# Fitting a helical minibinder to a DUF2777 protein

The surface this binder covers is a patch of beta strands bearing isoleucine, phenylalanine, alanine and leucine side chains, bordered by an asparagine and several acidic residues. It belongs to a DUF2777 domain-containing protein from Bacillaceae.

Target sequence: MNLQKRKNIIYEQKRSFTCGTIENINEQWIFFEAEDDEAFLLEEISEDGIEILLSNEWVPGVLLESGQVVLHTKHLYELNNGDAVRVRKRLPQPYMELLEELSEDAFAKFTTLLNNSNISLYDCIYCHNTMQFMDNIKEPSGVNFLVYDNETFICSVQHHFARGKSVSDRFEYTLQTGKRYMFTNMERKKAE

The 63-residue minibinder lays its first and third helices across the patch.

Starting sequence: SQMTRAYRRLFGRARQRHTDPEDAPIFDEIFSLYQKLAGSDDKEEMKRYFDEGIALIKELMRR

Modelled complex:
Amino acid sequence: MNLQKRKNIIYEQKRSFTCGTIENINEQWIFFEAEDDEAFLLEEISEDGIEILLSNEWVPGVLLESGQVVLHTKHLYELNNGDAVRVRKRLPQPYMELLEELSEDAFAKFTTLLNNSNISLYDCIYCHNTMQFMDNIKEPSGVNFLVYDNETFICSVQHHFARGKSVSDRFEYTLQTGKRYMFTNMERKKAE
Amino acid sequence: SQMTRAYRRLFGRARQRHTDPEDAPIFDEIFSLYQKLAGSDDKEEMKRYFDEGIALIKELMRR
């Protein structure tokens, strides 16, 4: 199904996990992010599961209220101080809605052009999705704005969309290097 | 201490995420508890301040 393929592409993007270590401090599991000074209560970031590094493999599991983890193998694991843990980054709802609203072809082309420049869908640091303000418009059109930072350079994207008898998406990429790219995807809606 | 460092990091993250002016009183309380935690030499007192602060941080995250 188109949505399942899209989910797989998103899940396989580079830099999709926040990595760190955990410590039990006064009976609270605290997650310390590896790449900055950020810390989280583990219970607040683990709703969609966690992965624990065990025997050099990342093992998925679900954190229970008891502080135990049910591994995907159905075994219970007791967390240890210093355990390496990773948690999948959450993409903001407006950004996810934009990605999910695109046609399969538009999504694939958009993502491929980003990935060709070593930009992941998880490198998005800003998204202004104007479609959210158009619920009462019969054939909405407008411009969305996105910014990506892959730790090497910044890429801005203007996304011109129209949603009427034809579905149109035009993406204008501007890289920090000064290079610019553009493509347009247009599809007719099937009669149903 | 480890408690003090963890508290500071959790508080900093919570502050970045919550900019509603109506939350200022709860942030003031969380910060007051941080000062008490950082200034304490008594382990049981430190645990109490830490627990109180974490409870407020959790309350803030539910808003």

Every structure and outcome here is computed, with a predicted interface's score deciding each comparison in place of a laboratory measurement. Each trial mutates the best design so far, and only improvements are carried forward.

## Helix 1 and the strand surface

What happens when the binder takes p.Ala6Leu and p.Leu10Tyr together? It is far inferior by the score. In the starting design, Ala6 rests on the target's Phe32, while Leu10 nestles among its Ile30, Ala39, Phe40 and Leu41. The variant has no reliable predicted placement. Both new side chains are larger, so crowding is plausible, though either could be responsible.

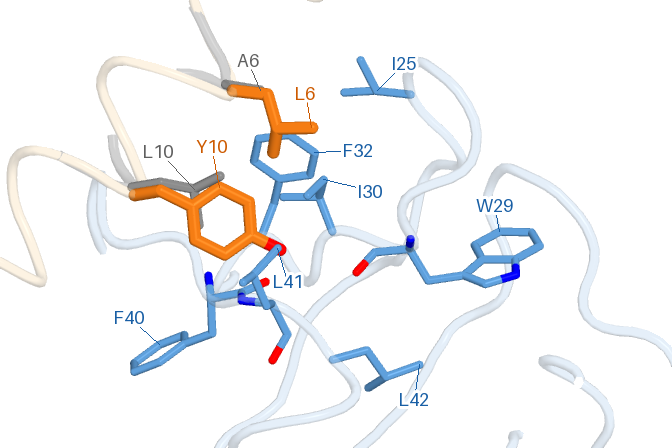
Mutations p.Leu10Tyr and p.Ala6Leu overlaid on the earlier pose, with old side chains gray, new ones orange and target residues, including Ile30, Phe32 and Leu41, blue. Dashes in these pictures mark polar contacts in a single prediction; a bond that most other predictions lack is treated as absent in the text.

How about p.Arg13Phe with p.Lys47Thr? This pair is also far inferior by the score, and its position on the target is uncertain. Binder Arg13 normally lies against target Phe40 and forms a salt bridge with Glu38, which phenylalanine cannot do. Binder Lys47 has a backbone hydrogen bond with target Asn26. Either site may be disturbed.

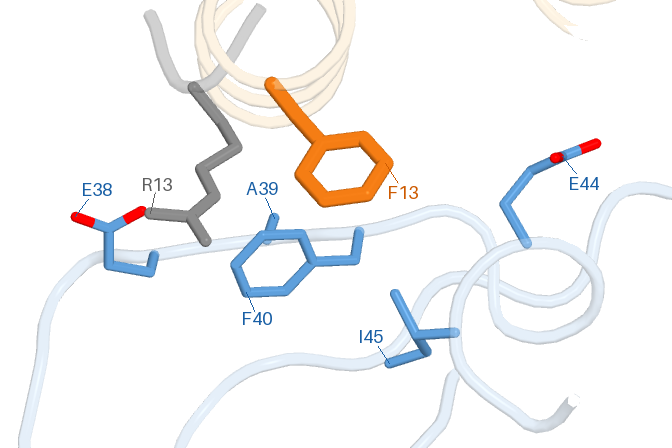
Mutation p.Arg13Phe near target Glu38, Phe40 and Glu44.

## Around the target's Asn26 and Phe32

What do p.Phe31Gly and p.Lys47Asp do? They yield a design that is superior by the score, and both are kept. Binder position 31, in helix 2, has no consistent target contact before or after. Asp47 retains lysine's packing and backbone hydrogen bond with target Asn26. Elsewhere, binder Arg13 gains a salt bridge to target Glu44, and binder Met61 reaches target Leu41. The helices may settle differently, but neither mutation can be credited alone.

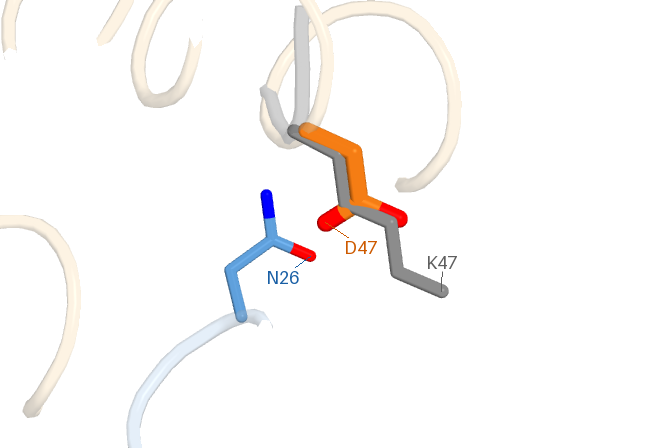
Mutation p.Lys47Asp beside target Asn26.

How does p.Ala6Phe fare by itself? By the score, it is far inferior. An aromatic ring might seem a natural partner for the target's Phe32, yet replacing the alanine that touches it leaves no dependable model of the complex. The likely reason is that helix 1 lies too close to the strands to admit a ring.

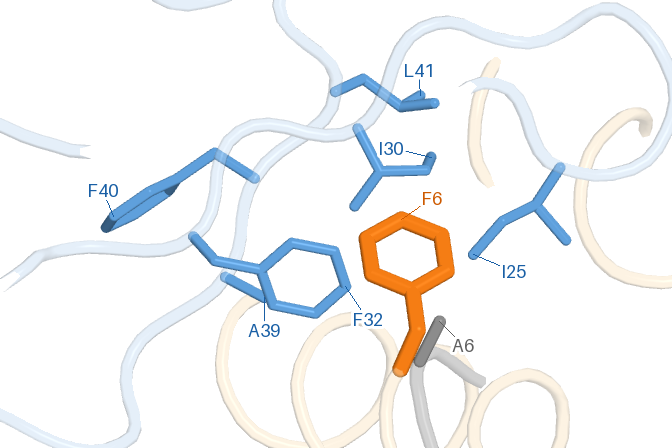
Mutation p.Ala6Phe among target Ile25, Ile30, Phe32 and Ala39.

What follows from adding positive charge with p.Asp51Arg and p.Ile57Lys? The result is inferior by the score. Unlike isoleucine, Lys57 engages the target, touching Leu41 and pairing with Glu44. However, Arg51 only grazes target Asn26, to which aspartate makes a hydrogen bond. Helix 1 gains contacts with target Asp37, Glu38 and Ala39 but loses others with Asn26, Phe40 and Leu41. The new salt bridges apparently do not repay these losses.

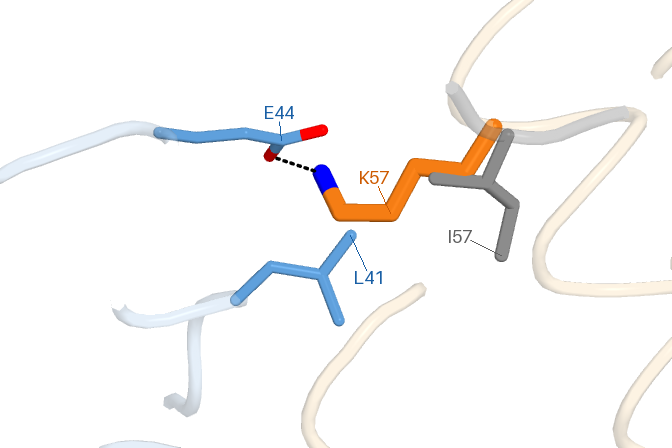
Mutation p.Ile57Lys with target Leu41 and Glu44.

Does p.Asp47Thr alone make a difference? Yes, it is inferior by the score. Threonine still touches target Asn26, but the backbone hydrogen bond disappears, and binder Met61 slips off target Leu41. Lysine and aspartate both support that bond despite opposite charges, so threonine's branched shape may be the problem in this helix.

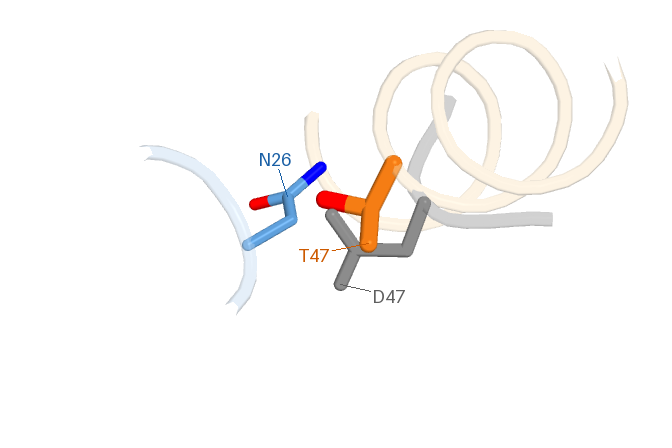
Mutation p.Asp47Thr next to target Asn26.

## A binder loop and the central patch

Where do p.His18Tyr and p.Glu44Ala leave the binder? It is superior by the score and becomes the best design so far. His18, in a loop, has no lasting target contact, whereas the longer tyrosine makes a hydrogen bond to the target's Glu44. The binder's own residue 44 stays out of regular contact in either form. Binder Leu10 also picks up target Ile30, while Met61 loses target Leu41. The new hydrogen bond may help, but the mutations are not tested separately.

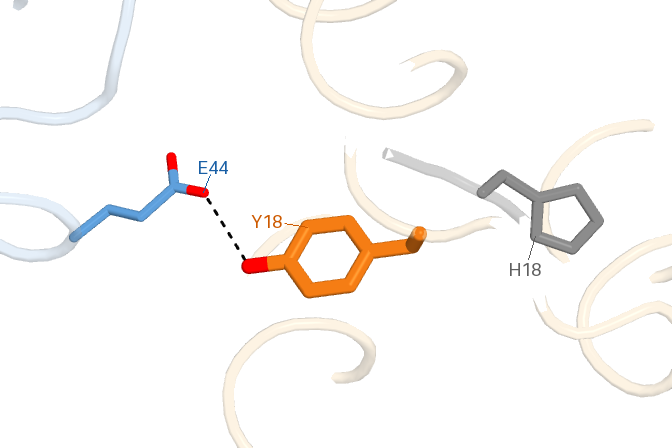
Mutation p.His18Tyr near target Glu44, with the old binder overlaid on the new pose.

What comes of p.Phe50Trp with p.Ile54Glu? The design is far inferior by the score and cannot be placed with confidence. Binder Phe50 normally covers target Ile25 and Asn26, and Ile54 meets target Gln28 and Leu41. Tryptophan may need too much room, and glutamate would bring a charge against a nonpolar surface.

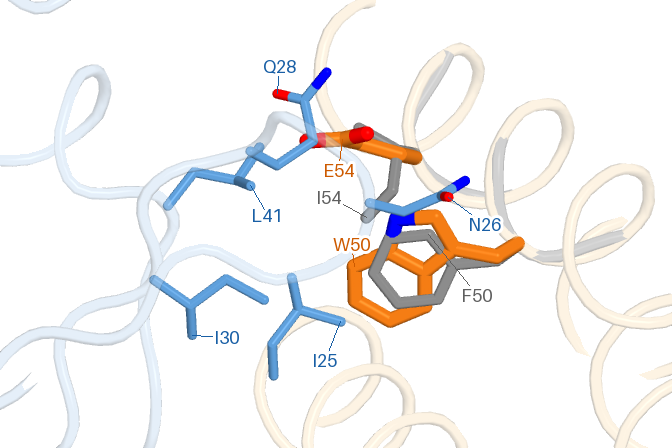
Mutations p.Phe50Trp and p.Ile54Glu overlaid on the earlier pose, near target Ile25, Asn26, Gln28 and Leu41.

And p.Leu10Gln on its own? It proves far inferior by the score, with no trustworthy binding arrangement. Glutamine is roughly leucine's size, but its amide needs hydrogen-bond partners. Burying it among target Ile30, Ala39, Phe40 and Leu41 probably strips away water while sacrificing hydrophobic packing.

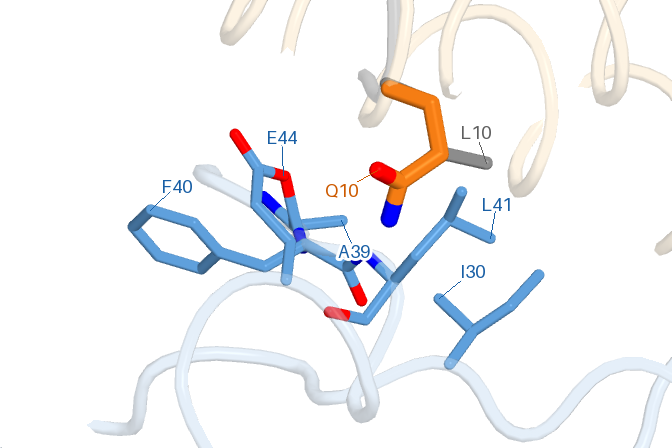
Mutation p.Leu10Gln overlaid on the earlier pose, among target Ile30, Ala39, Phe40 and Leu41.

## Along both contact helices

How do p.Ala6Leu and p.Asp47Glu combine? They are far inferior by the score, and the predicted docking becomes unreliable. Glutamate preserves the charge beside target Asn26 but lengthens the side chain, while leucine adds bulk against target Phe32. The earlier phenylalanine result casts suspicion on position 6 without clearing Glu47.

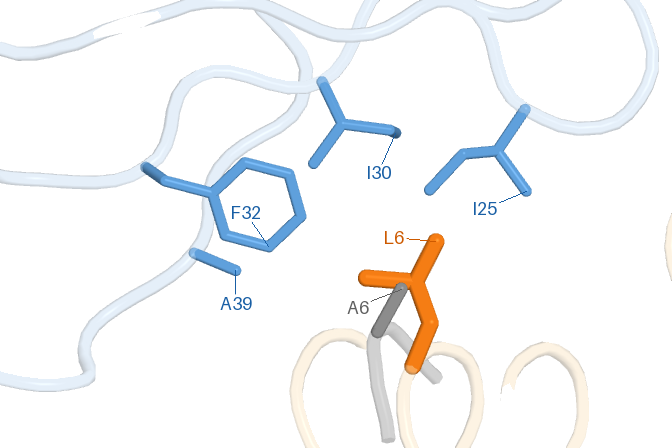
Mutation p.Ala6Leu near target Ile25, Ile30, Phe32 and Ala39.

What is the effect of p.Arg9Glu plus p.Lys58Met? By the score, this variant is far inferior. In the best design so far, Arg9 forms a salt bridge with target Asp37, and Lys58 pairs with target Glu43, hydrogen-bonds to Gln28 and leans on Leu41. No convincing complex emerges for the variant. Glutamate could repel Asp37, and methionine cannot replace lysine's polar interactions.

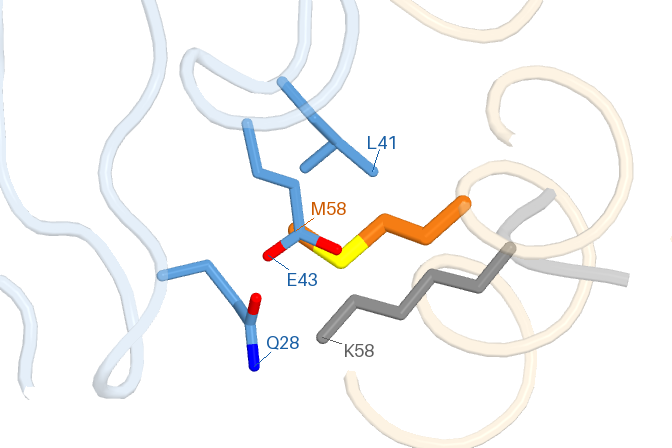
Mutation p.Lys58Met overlaid on the earlier pose, beside target Gln28, Leu41 and Glu43.

What if helix 1 carries p.Gln2Leu and p.Ala6Leu? The binder is far inferior by the score, and its new contacts cannot be read reliably. Gln2 only brushes target Ile25 beforehand, while Ala6 sits against target Phe32. Every variant that enlarges position 6 has fared badly, which again suggests a shortage of space.

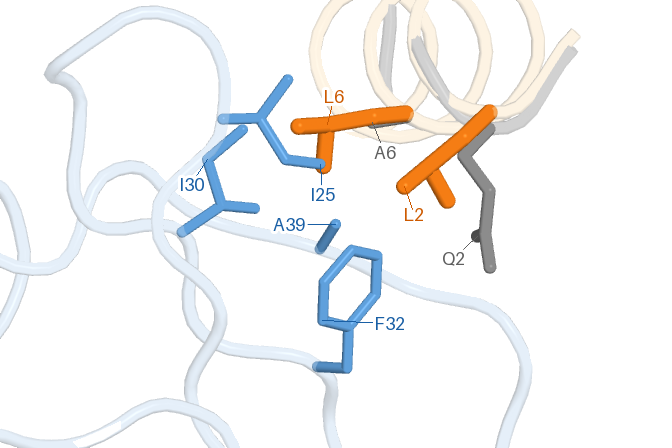
Mutations p.Ala6Leu and p.Gln2Leu overlaid on the earlier pose, near target Ile25 and Phe32.

How does helix 3 respond to p.Ile54Leu and p.Met61Glu? The pair comes out far inferior by the score, leaving the binding mode unresolved. Leucine keeps position 54 nonpolar but changes the shape offered to target Gln28 and Leu41. Binder Met61 rests on target Glu44, where a glutamate would face a like charge. Shape, repulsion or both could matter.

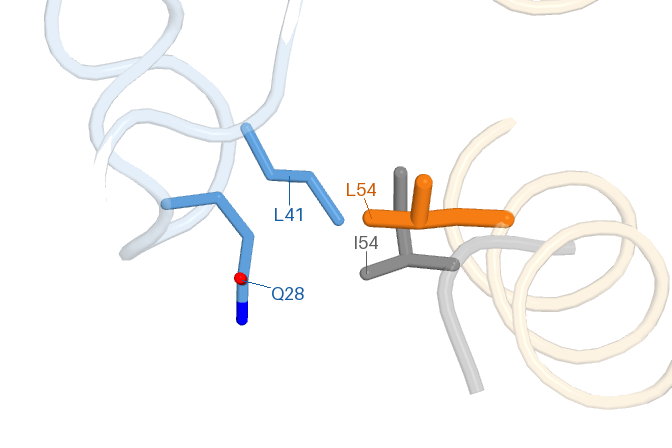
Mutation p.Ile54Leu with target Gln28 and Leu41.

What about p.Phe50Leu with p.Met61Phe? These too are far inferior by the score, with no clear placement. Leucine offers less surface than phenylalanine to target Ile25 and Asn26, and a rigid ring replaces flexible methionine beside target Glu44. Keeping both positions hydrophobic is apparently not enough.

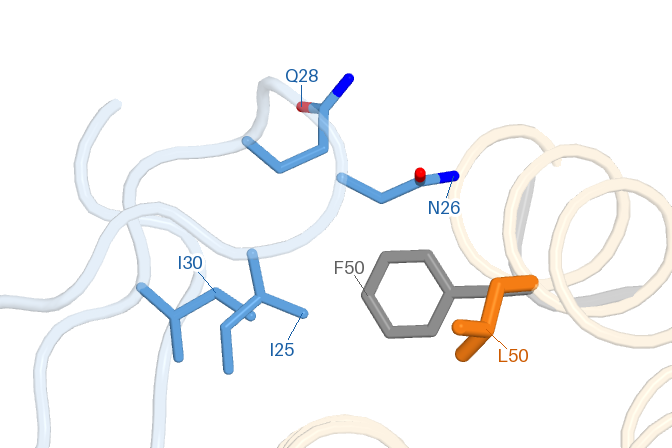
Mutation p.Phe50Leu overlaid on the earlier pose, near target Ile25, Asn26, Gln28 and Ile30.

## Around the target's Ala39

Do p.Leu10Phe and p.Asp47Ser change the picture? They make the design far inferior by the score, and the complex is no longer predicted confidently. Phenylalanine may overfill leucine's place between target Ile30, Ala39, Phe40 and Leu41, as tyrosine may have done. Serine could also unsettle the backbone hydrogen bond with target Asn26.

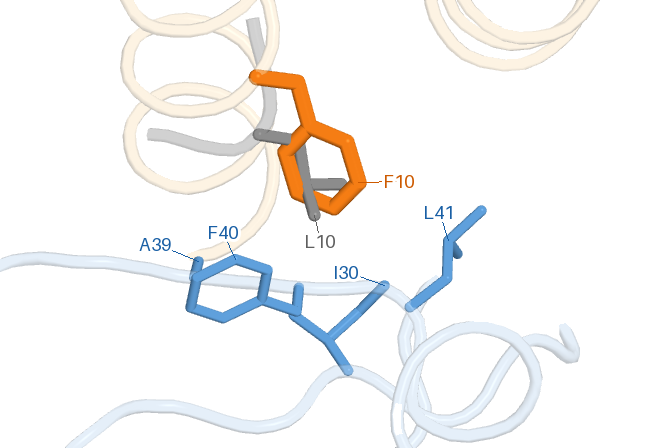
Mutation p.Leu10Phe among target Ile30, Ala39, Phe40 and Leu41.

What does p.Arg9Leu do alone? It is superior by the score and is kept. Leucine preserves arginine's packing against target Phe32, Asp37 and Ala39. It gives up the salt bridge to Asp37, but binder Arg5, one helical turn away, now supplies one. This division of labor plausibly explains the gain, with leucine covering nonpolar surface and a neighbor handling the charge.

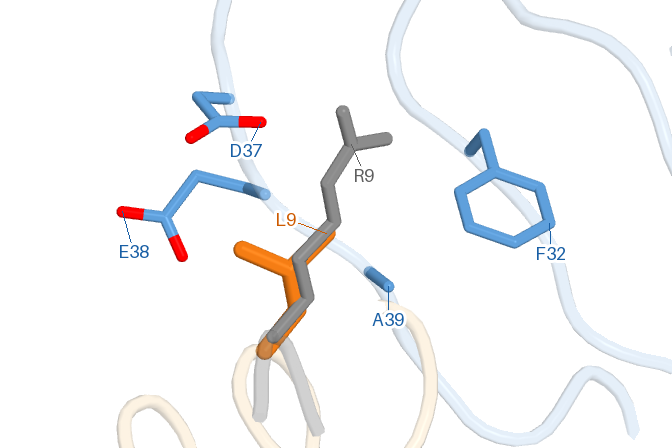
Mutation p.Arg9Leu beside target Phe32, Asp37, Glu38 and Ala39.

## The whole interface

The best design overall carries p.Arg9Leu, p.His18Tyr, p.Phe31Gly, p.Glu44Ala and p.Lys47Asp. It is far superior to the start by the score, and its interface is predicted with confidence.

Final sequence: SQMTRAYRLLFGRARQRYTDPEDAPIFDEIGSLYQKLAGSDDKAEMDRYFDEGIALIKELMRR

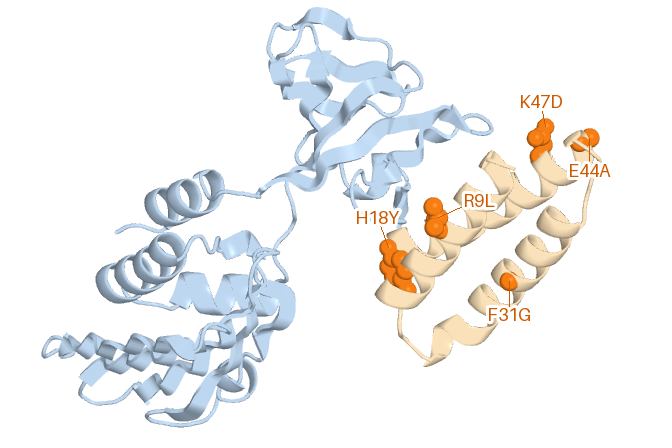
The final complex, with the target pale blue, the binder pale orange and side chains that differ from the start as orange spheres.

On the binder's helix 1, the predictions favor a close nonpolar fit: a small alanine at 6 against target Phe32, and leucines at 9 and 10 over the strands. Arg5 supplies a positive charge for target Asp37, and Arg13 lies on target Phe40.

On helix 3, they favor Asp47 and Asp51 for hydrogen bonds with target Asn26, the former through a backbone bond. Hydrophobic Phe50, Ile54 and Met61 cover target Ile25, Leu41 and Glu44 respectively, and Lys58 reaches target Gln28 and Glu43. Most of this evidence comes from paired mutations, so individual preferences are less certain. The same goes for binder Tyr18, whose hydrogen bond is not among the final contacts.

The clearest things to avoid are bulk at binder position 6, a polar residue at 10 and threonine at 47. Aromatic rings at 10 and acids facing the target's Asp37 or Glu44 also look risky. In these predictions, extra salt bridges do not seem to make up for disturbed packing and lost hydrogen bonds.